Side chains at the interface of a minibinder and a Eubacteriales protein

The target is a domain of unknown function from Eubacteriales, annotated from an E. rectale gene.

Target sequence: MNFELLKKNLISVIKESQIKLGYESMSFGVNYVTPSLLHLLKGADENNLDDVLYEFCEKYEDVFGSIEIAKTQSGYRLTVPAKGVDYVYSTYDDSDFLVRFIKEIRNPLATIESIIDVFKSFSNDVHIEKTENGEFDYLVYFENGEPDEFWYCIDTEDLGMTYHRFMKDDYLDFDFR

Starting minibinder, 70 residues: SEEEVELTKKAIKEAEKEEEKYPENSFRKKALEKAIAILKEQLEKGEPSRNNVISVLLQYAGESIIAKVF

The target's site spans helices, strands and loops, mixing hydrophobic residues such as Leu21 and Phe28 with charged ones such as Lys20 and Glu135. Every structure here, and every verdict on binding, is computed rather than measured. Each variant is built on the best design so far and compared with it.

With isoleucine in place of Arg28 in binder helix 2, predicted binding remains comparable. Arginine's salt bridge to target Asp155 and its hydrogen bond to the Glu135 backbone disappear. Isoleucine still touches Glu135 and bonds to it through the main chain, which may suffice. Arg28 stays.

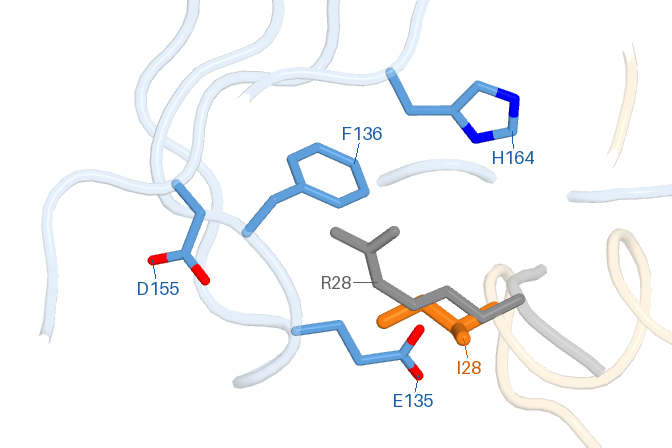
Isoleucine (orange) in place of Arg28 (gray), with target Glu135 and Asp155 in blue. Only one of the repeated predictions is pictured each time, with dashes for its possible hydrogen bonds; the text counts only contacts that most of the models share.

It seems that isoleucine in place of Leu58 in helix 3, with aspartate in place of Glu63 in helix 4, favors predicted binding. Position 58 shifts from target Ser17 and Lys20 to Glu16 and Ser17. The shorter acid keeps the salt bridge to target Lys20 and contact with Tyr163, and adds Thr162. Neither substitution can be credited alone, and both carry forward.

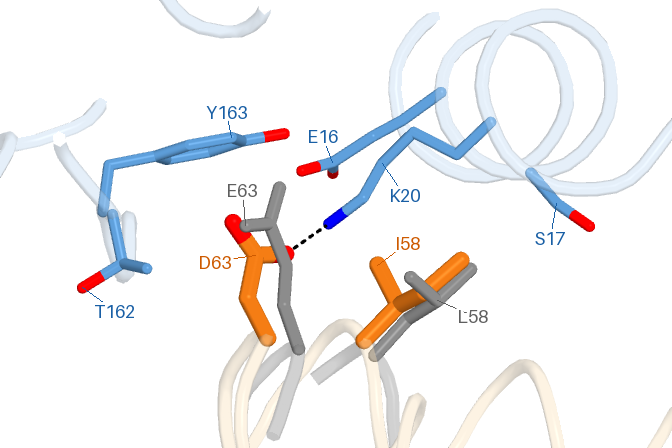
Isoleucine and aspartate in place of Leu58 and Glu63, with target Glu16, Lys20 and Tyr163.

The binder next receives phenylalanine in place of Ala31 in helix 2 and leucine in place of Ser55 in helix 3. The computed outcome is a decline. Phe31 reaches target His164, Phe166 and Tyr171, but binder Phe27 loses those same partners, suggesting that the rings compete for space. Leucine also forfeits serine's hydrogen bond to the target Gly29 backbone. Both are dropped.

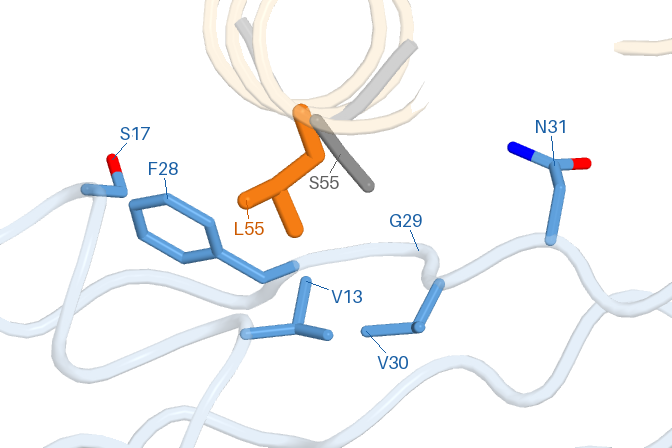
Leucine in place of Ser55, with target Phe28, Gly29 and Val30.

The variant with arginine in place of Ser64 in helix 4 is predicted to bind no differently from the best design so far. Serine has no steady partner, whereas arginine forms salt bridges with target Asp155 and Glu157. The cost of taking charges out of water may cancel their attraction. Ser64 stays.

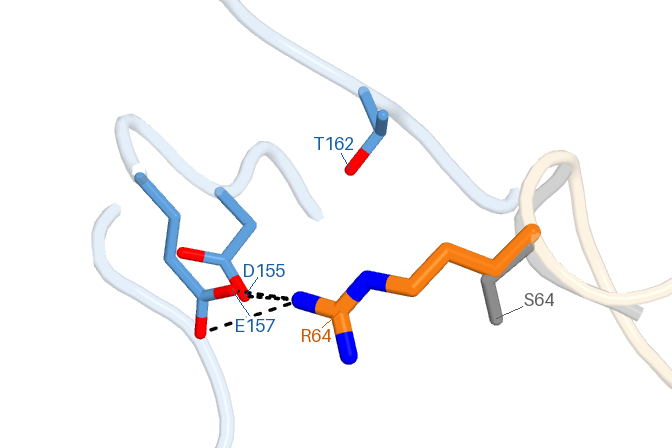
Arginine in place of Ser64, with target Asp155 and Glu157.

As modelled, histidine in place of Tyr22 with valine in place of Ser26, both in a binder loop, is a loss for binding. Histidine gives up a faint contact with target Glu135. The Val26 backbone and binder Asn25 now bond to that glutamate, while binder Arg28 loses its hold on it, perhaps a poor exchange. Neither is kept.

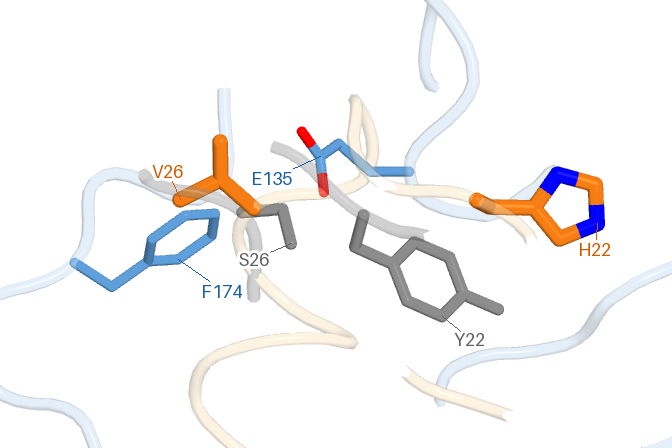
Histidine and valine in place of Tyr22 and Ser26, with target Glu135 and Phe174.

Predicted binding deteriorates sharply with glutamate in place of Arg28 and glutamine in place of Arg50 in helix 3. Glu28 loses the hydrogen bonds to target Glu135 and sets a like charge beside it, while Gln50 gives up a salt bridge to target Glu24. Since isoleucine is tolerated at 28, repulsion is a likelier cause there than arginine's absence, though either substitution could be responsible. Both arginines remain.

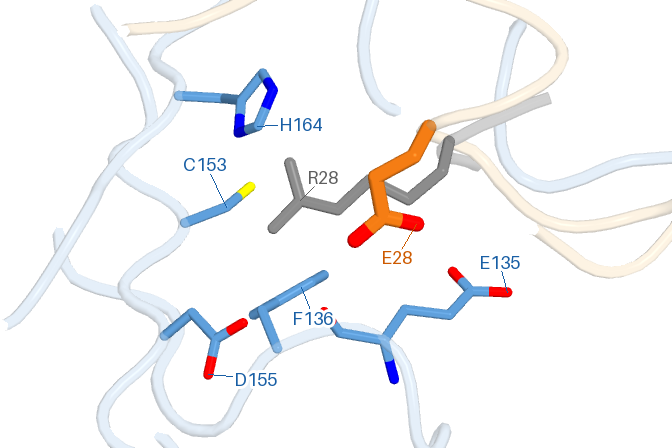
Glutamate in place of Arg28, with target Glu135 and Asp155.

Isoleucine in place of Asp63 appears unfavorable to predicted binding. It lies against target Lys20 and Leu21, but leaves Thr162 and Tyr163 and cannot form the Lys20 salt bridge. Both acids tried here make that bridge, so charge probably matters. Asp63 stays.

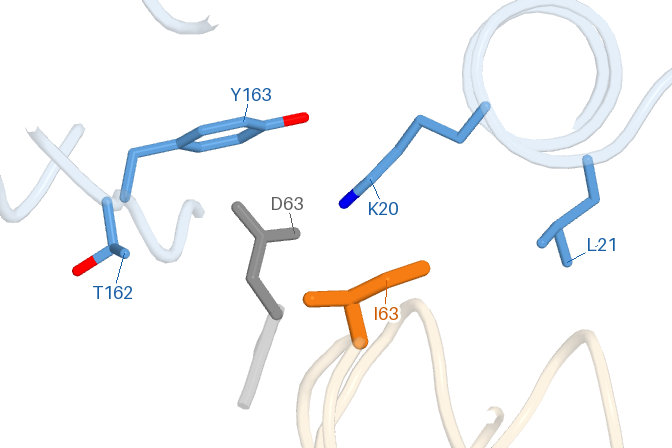
Isoleucine in place of Asp63, with target Lys20, Leu21 and Tyr163.

The binder now takes glycine in place of loop residue Asn25 and arginine in place of Lys34 in helix 2. The computed outcome is no change. Position 25 only grazes target Phe174 either way. Arginine preserves the positive charge and the hydrogen bond to the target Asp170 backbone, trading contact with Tyr171 for Val33. Neither is adopted.

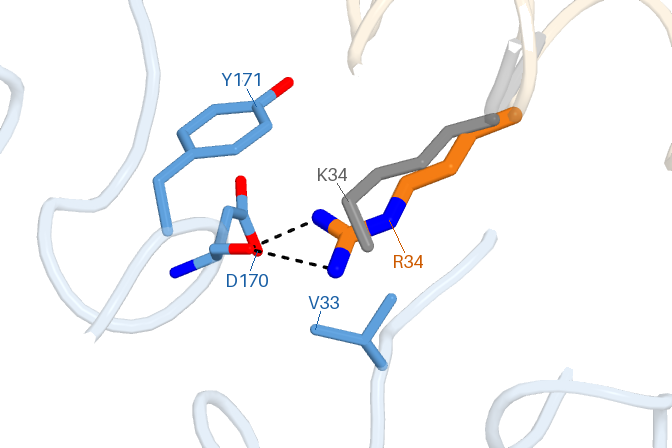
Arginine in place of Lys34, with target Val33, Asp170 and Tyr171.

The variant with tyrosine in place of loop residue Glu47 and arginine in place of Ala67 in helix 4 is predicted to bind more strongly. Tyrosine rests against target Arg77, replacing a salt bridge. Where alanine has no steady contact, the long arginine donates a hydrogen bond to the target Met161 backbone. Binder Asp63 also gains a backbone-to-backbone bond with target Tyr163. This becomes the best design so far.

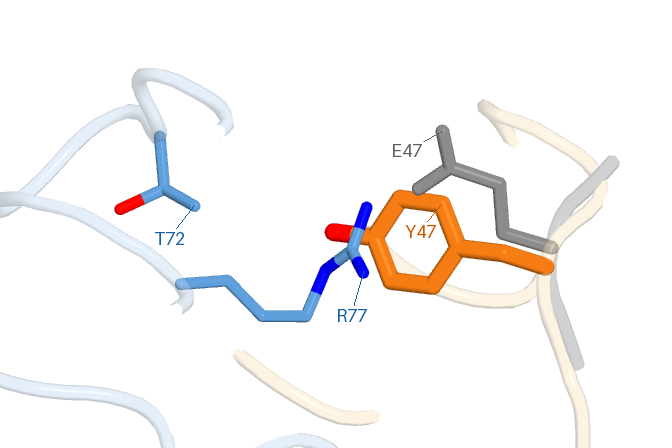
Tyrosine in place of Glu47, with target Thr72 and Arg77.

As modelled, aspartate in place of Tyr47 is a non-event for binding. Contact with target Arg77 vanishes at no evident cost, suggesting that the preceding gain owes more to binder Arg67. Tyr47 is retained.

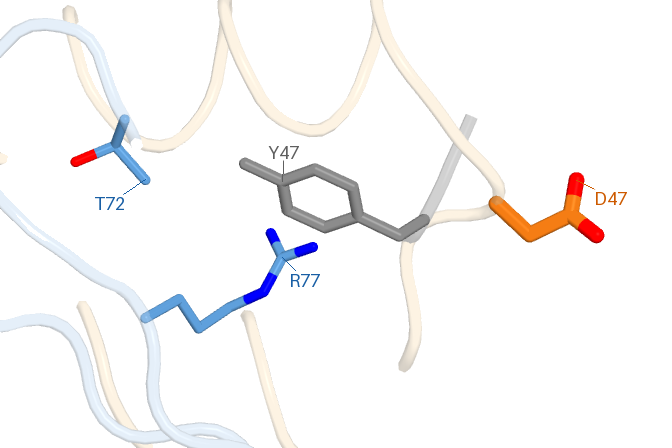
Aspartate in place of Tyr47, with target Thr72 and Arg77.

Predicted binding remains comparable with glycine in place of Ala61 in helix 3 and leucine in place of the terminal Phe70. Position 61 only brushes target His164, before and after. The smaller leucine nearly loses target Leu21, binder Ile66 leaves it too, and binder Asp63 parts from target Tyr163. The pair is not adopted.

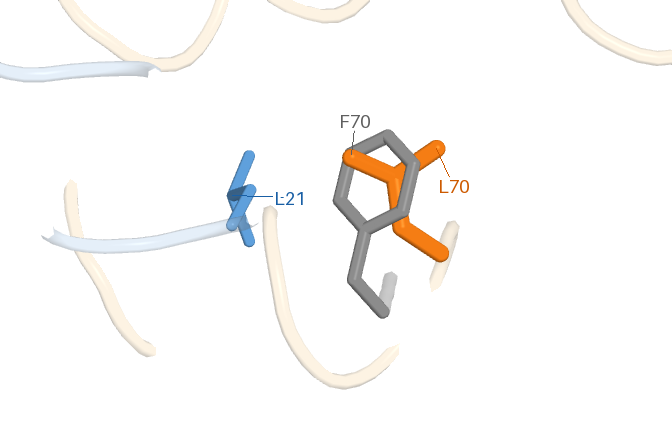
Leucine in place of Phe70, with target Leu21.

Glycine in place of Ala61, on its own, seems favorable to predicted binding. Its marginal contact with target His164 is unchanged and does not explain the gain. Elsewhere, binder Phe27 trades target His164 and Phe174 for Asp170, and binder Arg28 picks up target Cys153. Gly61 carries forward, and the comparison suggests that losing Phe70 cancels its benefit in the preceding variant.

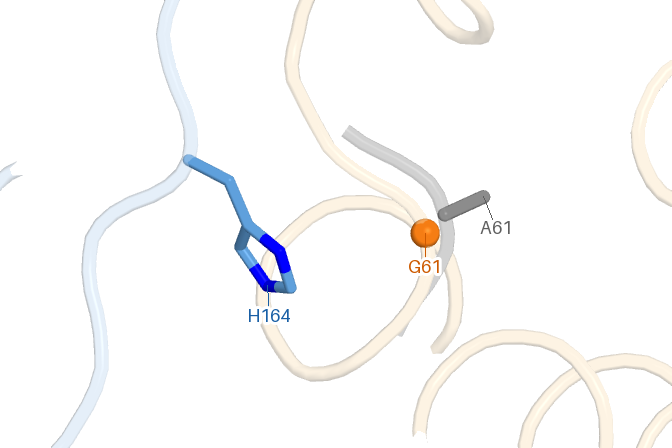
Glycine in place of Ala61, with target His164.

The binder then receives valine in place of Gln42 in helix 2 and lysine in place of Ile54 in helix 3. The computed outcome is a decline. Position 42 hardly meets the target in either form. Isoleucine sits against target Ser17, Leu21 and Phe28. Of these, lysine keeps only Leu21, while adding hydrogen bonds to the target backbone and a salt bridge to Glu24, and the binder shifts position. A charge probably suits this largely hydrophobic patch poorly, though it is not tested alone. Both are dropped.

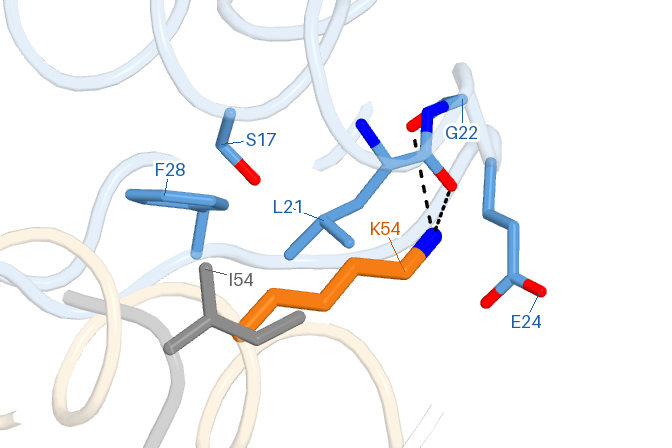
Lysine in place of Ile54, with target Leu21, Glu24 and Phe28.

The variant with tyrosine in place of Arg67 is expected to bind more weakly. Tyrosine replaces a like-charge encounter with target Arg106 by a hydrogen bond, but loses the bond to the Met161 backbone and contact with Thr162. Those interactions apparently outweigh the repulsion, and Arg67 stays.

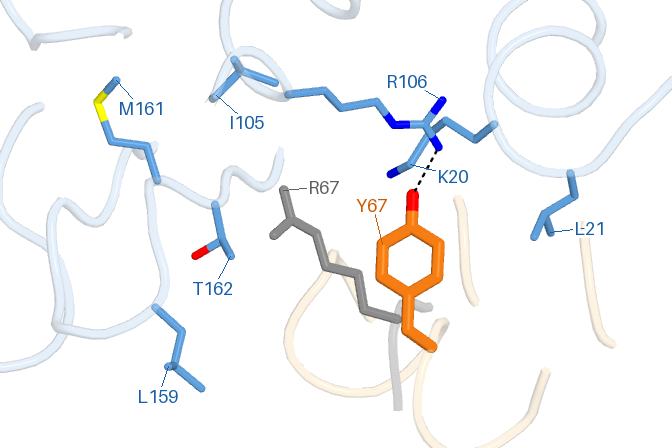
Tyrosine in place of Arg67, with target Arg106, Met161 and Thr162.

As modelled, glutamate in place of Tyr47 with serine in place of Arg67 is a large loss for binding. Neither has a steady partner, so the contacts from these positions to target Arg77, Met161 and Thr162 are gone. Because an acid, aspartate, is tolerated at 47, serine's short reach is the likelier cause. Neither is kept.

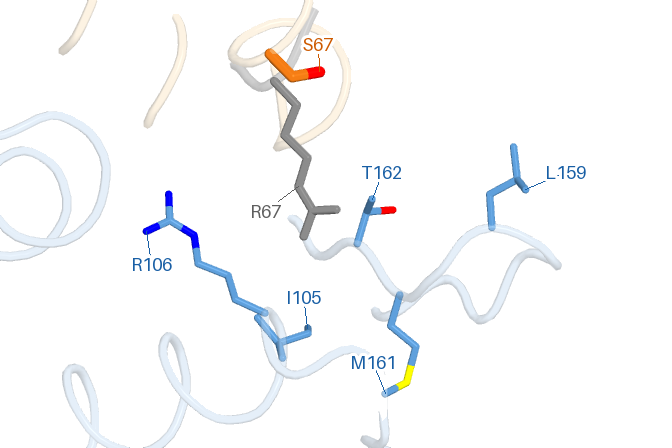
Serine in place of Arg67, with target Met161 and Thr162.

The best design overall carries Tyr47, Ile58, Gly61, Asp63 and Arg67. It is predicted to bind far better than the start, with a confidently modelled interface.

Final sequence: SEEEVELTKKAIKEAEKEEEKYPENSFRKKALEKAIAILKEQLEKGYPSRNNVISVLIQYGGDSIIRKVF

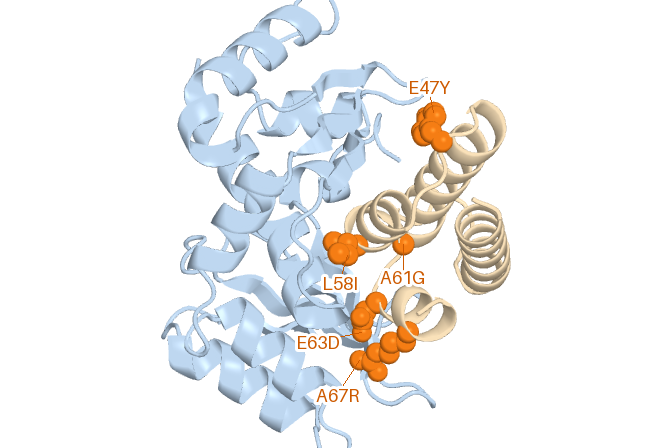
The final complex, with the target pale blue, the binder pale orange and the substituted side chains as orange spheres.

The predictions favor a binder whose helix 4 offers an acid at 63 for target Lys20 and an arginine at 67 for the target Met161 backbone. They favor hydrophobic cover for target Leu21, from binder Ile54 and Phe70, and glycine at 61 for reasons that remain unclear. Isoleucine at 58 is supported only together with Asp63. In helix 2, Phe27 meets the target's aromatic residues, and position 28, as arginine or isoleucine, holds target Glu135 through its backbone. Binder positions 25, 34, 47 and 64 tolerate some change.

The predictions argue against a hydrophobic residue at 63 and against replacing Arg67. With less certainty, since these substitutions come in pairs, they also disfavor an acid at 28, a charge at 54, added bulk at 31 and 55, and loop changes that pull Arg28 from target Glu135.